A nanobody against a ribonuclease P protein

The starting design is a nanobody that lays its three CDRs and part of its framework across two loops and the C-terminal end of the ribonuclease P protein component from Chromatiaceae. Every structure here is a model, and each gain, loss or lack of change is estimated by computation, not measured.

Target: MFAEPKRTGKSGFVVLYRYNELEQPRLGLAISKKCARRAVDRNRLKRIVRESFRIHRERLPGVDIVVLCSHGATSHPNRRLFQALEQAWASIRNTACAAS

Starting nanobody, numbered sequentially along the chain: EVQLQESGGGLVQAGGSLRLSCAASGSISSFYSTGWYRQAPGKQREVVAVIKSTGRANYVDSVKGRFTISRDNAKNTVYLQMNSLKPEDTAVYYCNVRLKSEGFQREWGKGTLVTVSS

The predicted pose of the binder on its target:
């Protein structure tokens, strides 16, 4: 867990992040049994997050990210979950640009 | 379109020094960051040093104390001073900028070869 991280995310994802100094985006996952009781559900959520990060990482600043799920995440279709992550990545970029 | 041109590479003996330059067609103070990356044969490209628009510089651990990134905003040029060179530093060195806004795009130079002989 980061000390005092920034927070974004929607649709059952909580995205915690902190900017790093070397322009290397890094991804961690904390998809718990509390939000996704079945292993198949946790694996589905992890797969979606990893794929979204892979597609969009080139356009991310140096940022250390942990993605958590919250209650209800597994009830959303894949399209909604991908859209939520894209919005989270955009929020991270926008915050970086405003601070610079 | 931002264009980057590296220079200053070459062959040098271990323990020697080189200074790399990267001339940019746009104002380097208006970019999110500029940096130097390197790629050794058979390896993935890795970050070496990054300097942000604020002037803050950061380095990968393997070059701390030996390499210094700096910039000259009047000349739109970023430098990498490389001291105490080791054979492990042999690589093609690339200049890079990250643009503010518009998808946070990167632009790369074509690279300059640094060879450090033992």
């Amino acid at each position: 867990m980061f000390a005092e991280p920034k927070r974004t995310g929607k649709s059952g994802f909580v995205v915690l992040y902190r900017y790093n100094e070397l322009e290397q985006p890094r991804l961690g996952l904390a998809i718990s049994k509390k939000c996704a009781r079945r292993a198949v559900d946790r694996n589905r959520l992890k797969r979606i997050v990893r794929e979204s990060f892979r597609i969009h990482r080139e356009r991310l600043p140096g940022v250390d990210i942990v993605v958590l799920c919250s209650h209800g995440a597994t009830s959303h279709p894949n399209r909604r979950l991908f859209q939520a992550l894209e919005q989270a990545w955009a929020s991270i970029r926008n915050t970086a640009c405003a601070a610079s | 379109e931002v264009q980057l041109q590296e220079s200053g590479g070459g062959l040098v003996q271990a323990g020697g020094s080189l200074r790399l330059s990267c001339a940019a067609s746009g104002s380097i103070s208006s970019f999110y960051s500029t940096g130097w990356y390197r790629q050794a044969p058979g390896k993935q490209r890795e970050v070496v040093a990054v300097i942000k628009s604020t002037g803050r510089a950061n380095y990968v651990d393997s070059v701390k104390g030996r390499f210094t990134i700096s910039r000259d905003n009047a000349k739109n040029t970023v430098y990498l001073q490389m001291n105490s060179l080791k054979p492990e530093d042999t690589a093609v060195y690339y200049c890079n900028v990250r643009l503010k806004s518009e998808g946070f795009q990167r632009e790369w130079g074509k690279g300059t070869l640094v060879t450090v002989s033992s």

The target's loop from Glu21 to Gln24 meets the binder's Val47, Val50, Arg56 and Asn58, while the binder's Ser33, Arg98 and Arg106 converge on target Glu23. The binder's Tyr32 and Phe104 flank target Pro61, beside the helix carrying Arg93, Ala96 and Cys97.

The first trial, F104Y in CDR3, underperforms the starting design in silico. Phe104 lies against the target's Arg59, Pro61, Arg93 and Cys97, whereas the tyrosine variant cannot be placed reliably. The added hydroxyl may be hard to accommodate among these largely nonpolar contacts.

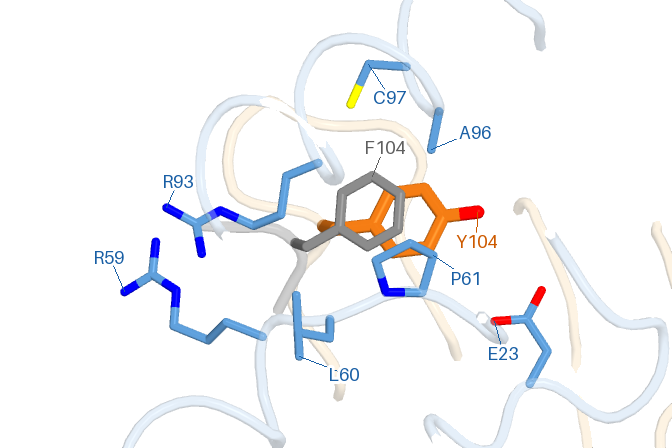
F104Y near target Arg59, Pro61, Arg93 and Cys97, with the old side chain gray, the new one orange and target residues blue. These views use one predicted model apiece and draw its polar contacts as dashes; the text counts only contacts that most of the models share.

At the same position, F104M is predicted to improve binding. Methionine keeps target Pro61, Arg93 and Cys97 and trades Arg59 for Ala96, while the binder's Arg98 now touches Pro61. A flexible hydrophobic chain probably follows this surface better than a rigid ring. This becomes the running best.

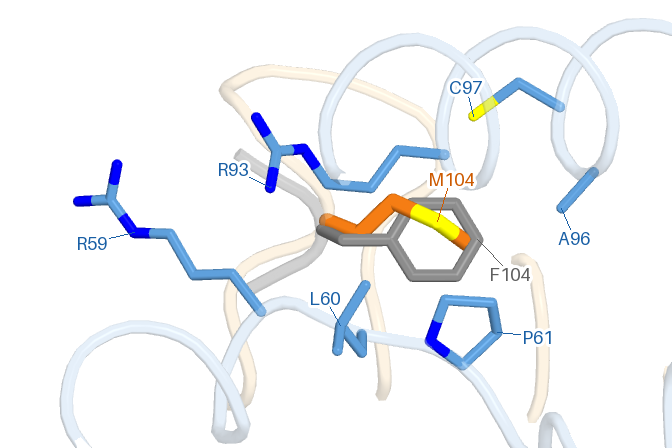
F104M among target Pro61, Arg93, Ala96 and Cys97.

R56N in CDR2 is predicted to be neutral. Arg56 forms a salt bridge with target Glu21, and the shorter asparagine finds no lasting partner, so that bridge seems to contribute little. The running best keeps arginine.

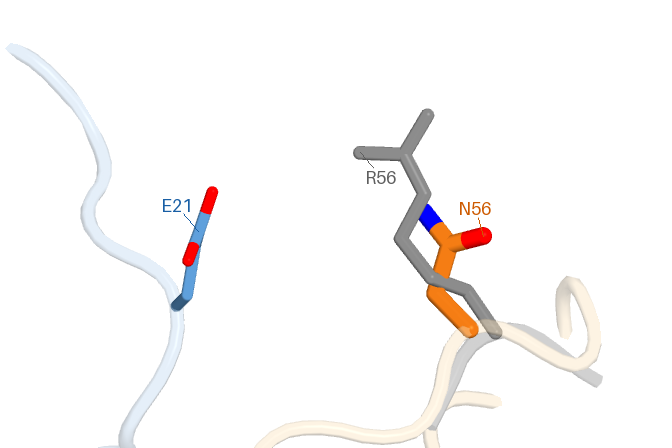
R56N beside target Glu21.

With S53N and M104F together, predicted affinity is lower. The binder's Ser53 only grazes target Ser100, but Met104 has several contacts, and the variant's placement is uncertain. Restoring phenylalanine is the likelier cause, given the earlier comparison at that position.

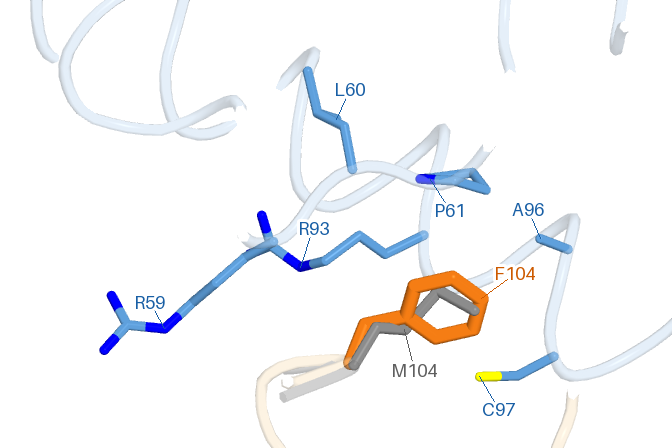
M104F with target Pro61, Arg93, Ala96 and Cys97.

Y32L in CDR1 is predicted to be deleterious. Tyr32 spans the target's Glu23, Pro61, Ala96 and Ser100, and with leucine the model finds no dependable arrangement. A smaller, branched side chain presumably cannot cover the same ground.

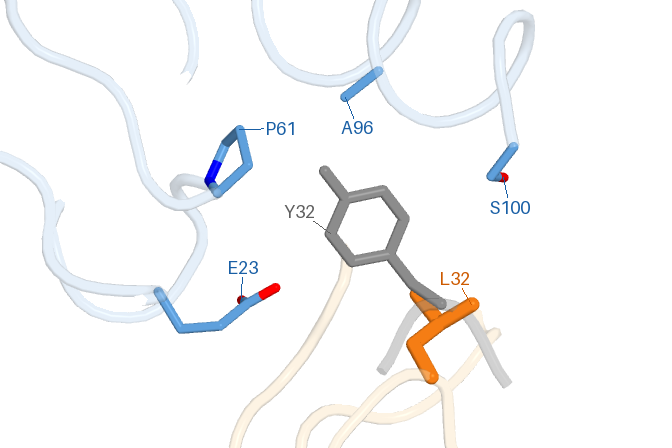
Y32L amid target Glu23, Pro61, Ala96 and Ser100.

R98H in CDR3 is predicted to be tolerated, with no real gain, and is not kept. Histidine replaces the salt bridge to target Glu23 with a hydrogen bond and still reaches the Glu58 backbone, but lets go of Leu60 and Pro61. The binder's Arg106 gains a bond to that same backbone, while its Val47 and Met104 lose target Leu22 and Ala96, respectively. A full positive charge appears dispensable here.

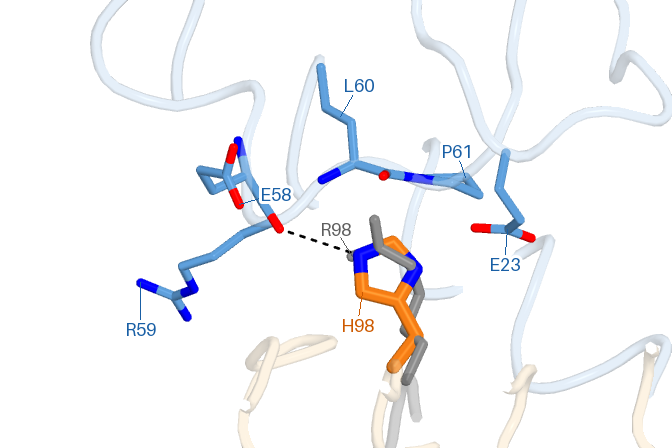
R98H between target Glu23 and the stretch from Glu58 to Pro61.

R98Q combined with G103R outperforms the running best in silico. Gln98 retains only the hydrogen bond to the target's Leu60 backbone, and Arg103, like the glycine before it, merely brushes target Arg59 and Arg93. The binder's Lys52 now forms a salt bridge with target Glu23, as Tyr32 loses contact with that glutamate and Ser33 loses its hydrogen bond to it. The binder's Glu102 also bonds through its backbone to target Arg93, and Arg106 settles against target Glu58. Neither substitution can be credited alone, and both are carried forward.

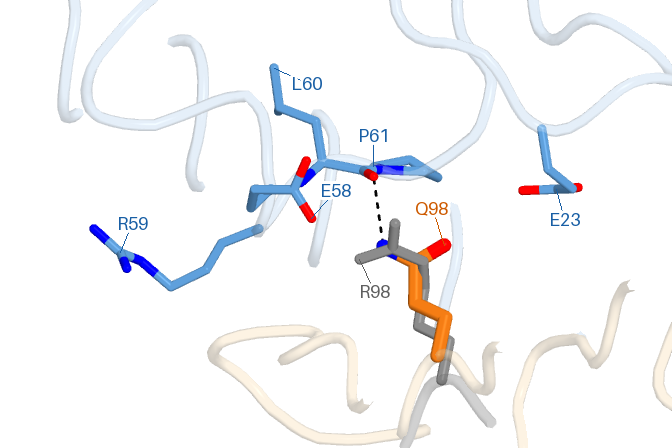
R98Q with target Glu23, Glu58, Leu60 and Pro61.

S33P in CDR1 is predicted to impair binding severely. Ser33 still rests against target Glu23, but the proline variant has no trustworthy docking position. Proline removes a backbone NH and restricts the chain, which could disturb neighboring Tyr32.

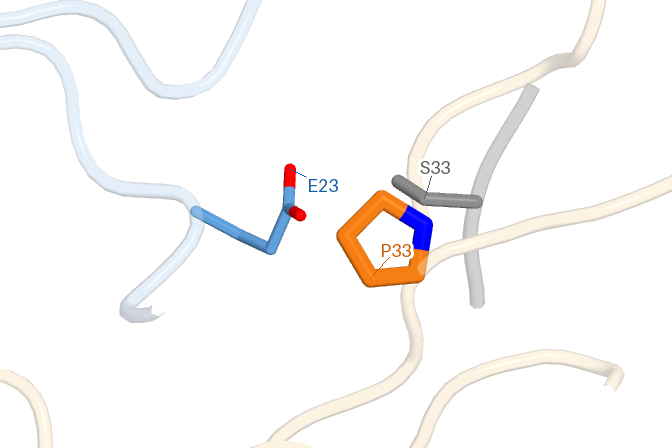
S33P next to target Glu23.

S53Q leaves predicted affinity essentially unchanged. Serine has no persistent contact here and glutamine just skims target Ser100. The binder's Lys100 gains hydrogen bonds to that terminal serine, to no evident benefit, so Ser53 stays.

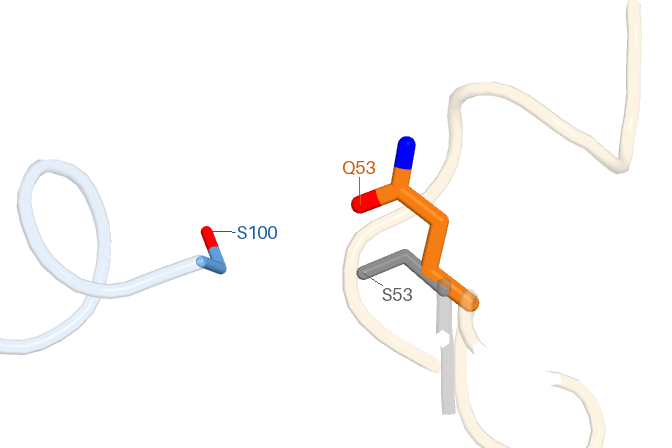
S53Q near target Ser100.

E102D in CDR3 is predicted to be strongly damaging. Glu102 bonds to target Arg93 through its backbone, which aspartate shares, yet the variant cannot be positioned with confidence. The contacts do not explain this, though a shorter side chain might alter the loop's shape.

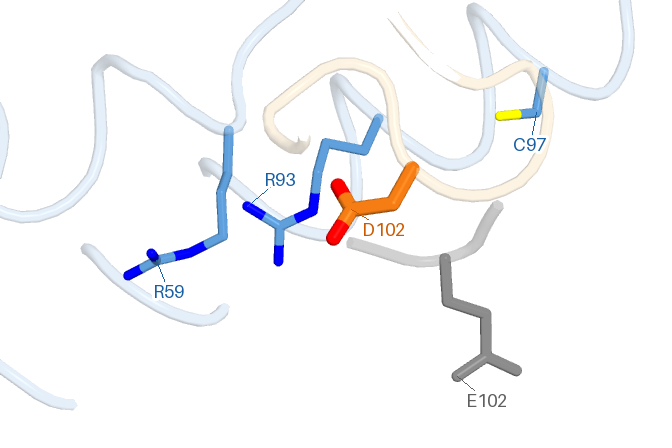
E102D laid onto the earlier design's pose, with target Arg59, Arg93 and Cys97.

For Q105R, predicted affinity is higher. Glutamine hardly reaches target Glu58 and Arg59, whereas arginine lies against Arg59. The backbone bond from the binder's Glu102 moves from target Arg93 to Arg59, Arg103 closes on target Arg93, and the binder's Trp108 loses a hydrogen bond to target Glu58. Arginines can stack despite their like charges, and the added packing may outweigh the repulsion. Arg105 joins the running best.

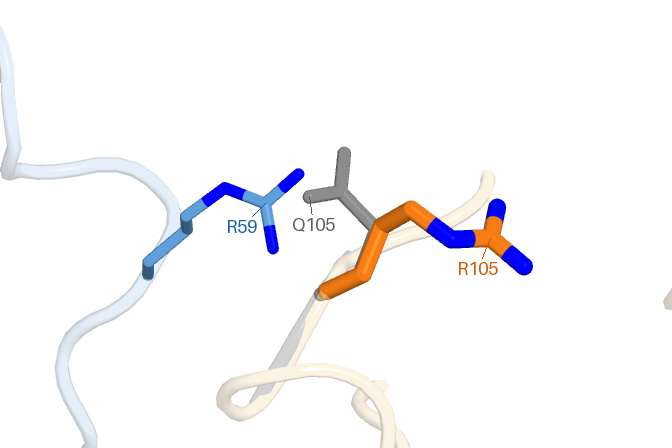
Q105R alongside target Arg59.

The pair S53N and K100R is predicted to be neutral and is not retained. Asparagine, like serine, has only glancing contact with target Ser100. The binder's Arg100 hydrogen-bonds to target Ser100 and the Cys97 backbone, which lysine scarcely meets. Once more, extra bonds at the target's tail bring no apparent advantage.

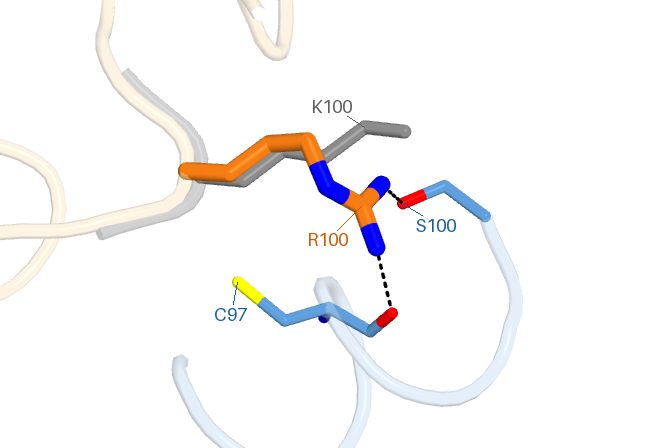
K100R with target Cys97 and Ser100.

R105K with R106Y underperforms by a wide margin in silico. In the running best, Arg105 leans on target Arg59, and Arg106 hydrogen-bonds to the backbones of target Glu23, Glu58 and Leu60. The variant yields no reliable complex. Tyrosine could hardly reproduce that bridge between two loops, but the lysine may share the blame.

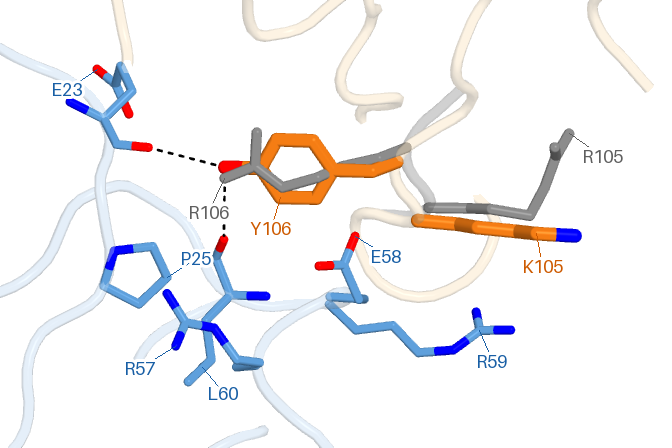
R105K and R106Y with target Glu23, Glu58, Arg59 and Leu60.

V50Y plus K100T is predicted to be highly deleterious. The binder's Val50 fits against target Leu22 and Glu23, while its Lys100 is only marginally engaged, and the variant's binding mode is unresolved. Crowding by tyrosine is plausible, although the two effects are not separated.

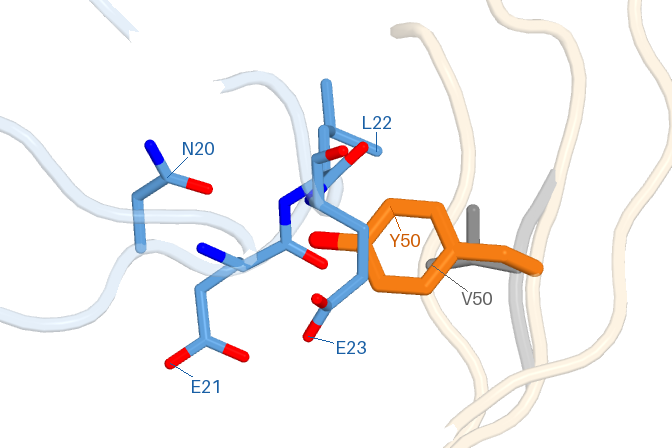
V50Y laid onto the earlier design's pose, with target Asn20 through Glu23.

Predicted affinity falls sharply with Y32N and R106Y. The pair removes both the ring covering target Pro61, Ala96 and Ser100 and the arginine linking the two target loops, and no convincing placement emerges. Either loss could account for it.

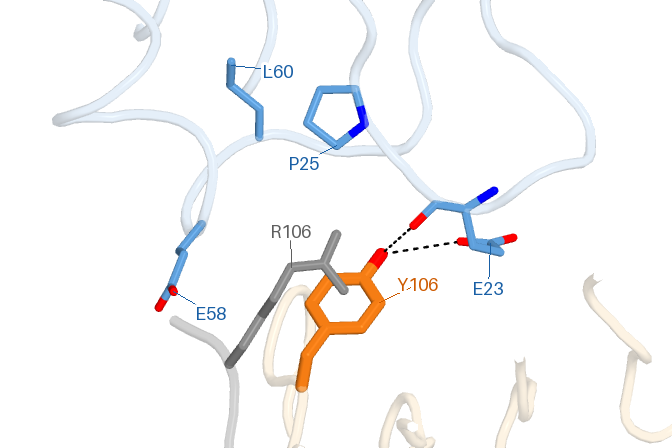
R106Y with target Glu23, Pro25, Glu58 and Leu60.

Y32N together with S53A is predicted to impair binding greatly. Asn32 gives up target Pro61, Ala96 and Ser100 for a faint contact with Glu23, and Ala53 loses serine's slight contact with Ser100. The binder's Trp108 regains its bond to target Glu58, and Arg105 sits close to the like charge of target Arg59. Since position 53 has accepted other changes, the missing aromatic ring is the likelier cause.

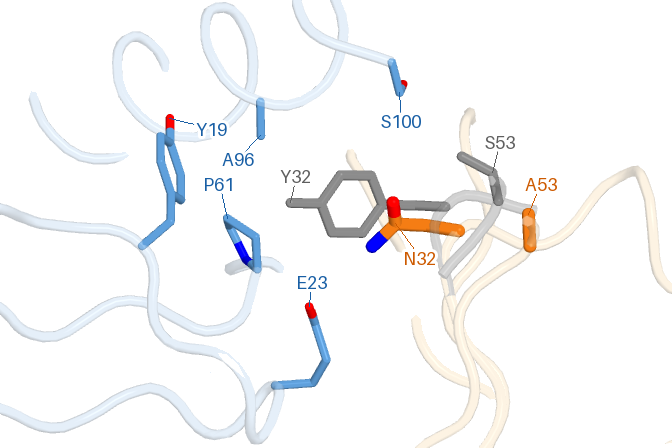
Y32N and S53A with target Glu23, Pro61, Ala96 and Ser100.

Q98R with M104G is predicted to be very damaging. Gln98 bonds to the target's Leu60 backbone and Met104 covers target Pro61, Arg93, Ala96 and Cys97, but the variant has no well-defined position. Earlier designs accommodate Arg98, so suspicion falls on glycine leaving that patch bare, though this is not tested alone.

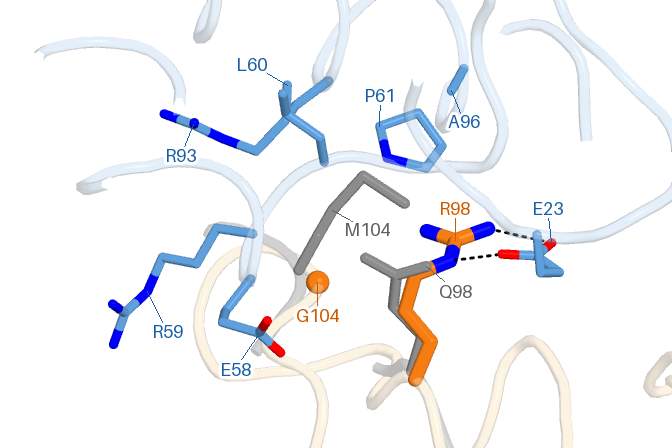
M104G and Q98R with target Glu23, Leu60, Pro61, Arg93 and Ala96.

The best design overall carries R98Q, G103R, F104M and Q105R, all in CDR3. Its predicted affinity is far higher than that of the start, with moderate confidence in the modelled interface.

Final nanobody: EVQLQESGGGLVQAGGSLRLSCAASGSISSFYSTGWYRQAPGKQREVVAVIKSTGRANYVDSVKGRFTISRDNAKNTVYLQMNSLKPEDTAVYYCNVQLKSERMRREWGKGTLVTVSS

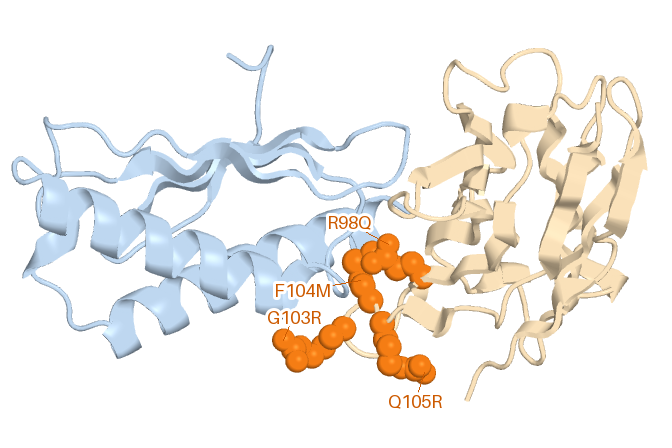
The final complex, with the target pale blue, the binder pale orange and side chains that differ from the start as orange spheres.

Against this target, the predictions favor covering the patch around Pro61 and Ala96 with an aromatic residue at binder position 32 and a flexible hydrophobic one at 104. They favor arginine at binder position 105 against target Arg59, and the pairing of binder Gln98 with Arg103. The best model also has binder Arg106 tying together the two target loops, Lys52 paired with target Glu23, and small hydrophobic side chains at 47 and 50 against target Leu22, though none of these is tested in isolation. Binder positions 53, 56 and 100 seem to offer little gain. The predictions argue against shrinking binder Tyr32, putting a ring at 104, proline at 33 or aspartate at 102, and, on the evidence of paired substitutions only, glycine at 104 or tyrosine at 50 or 106.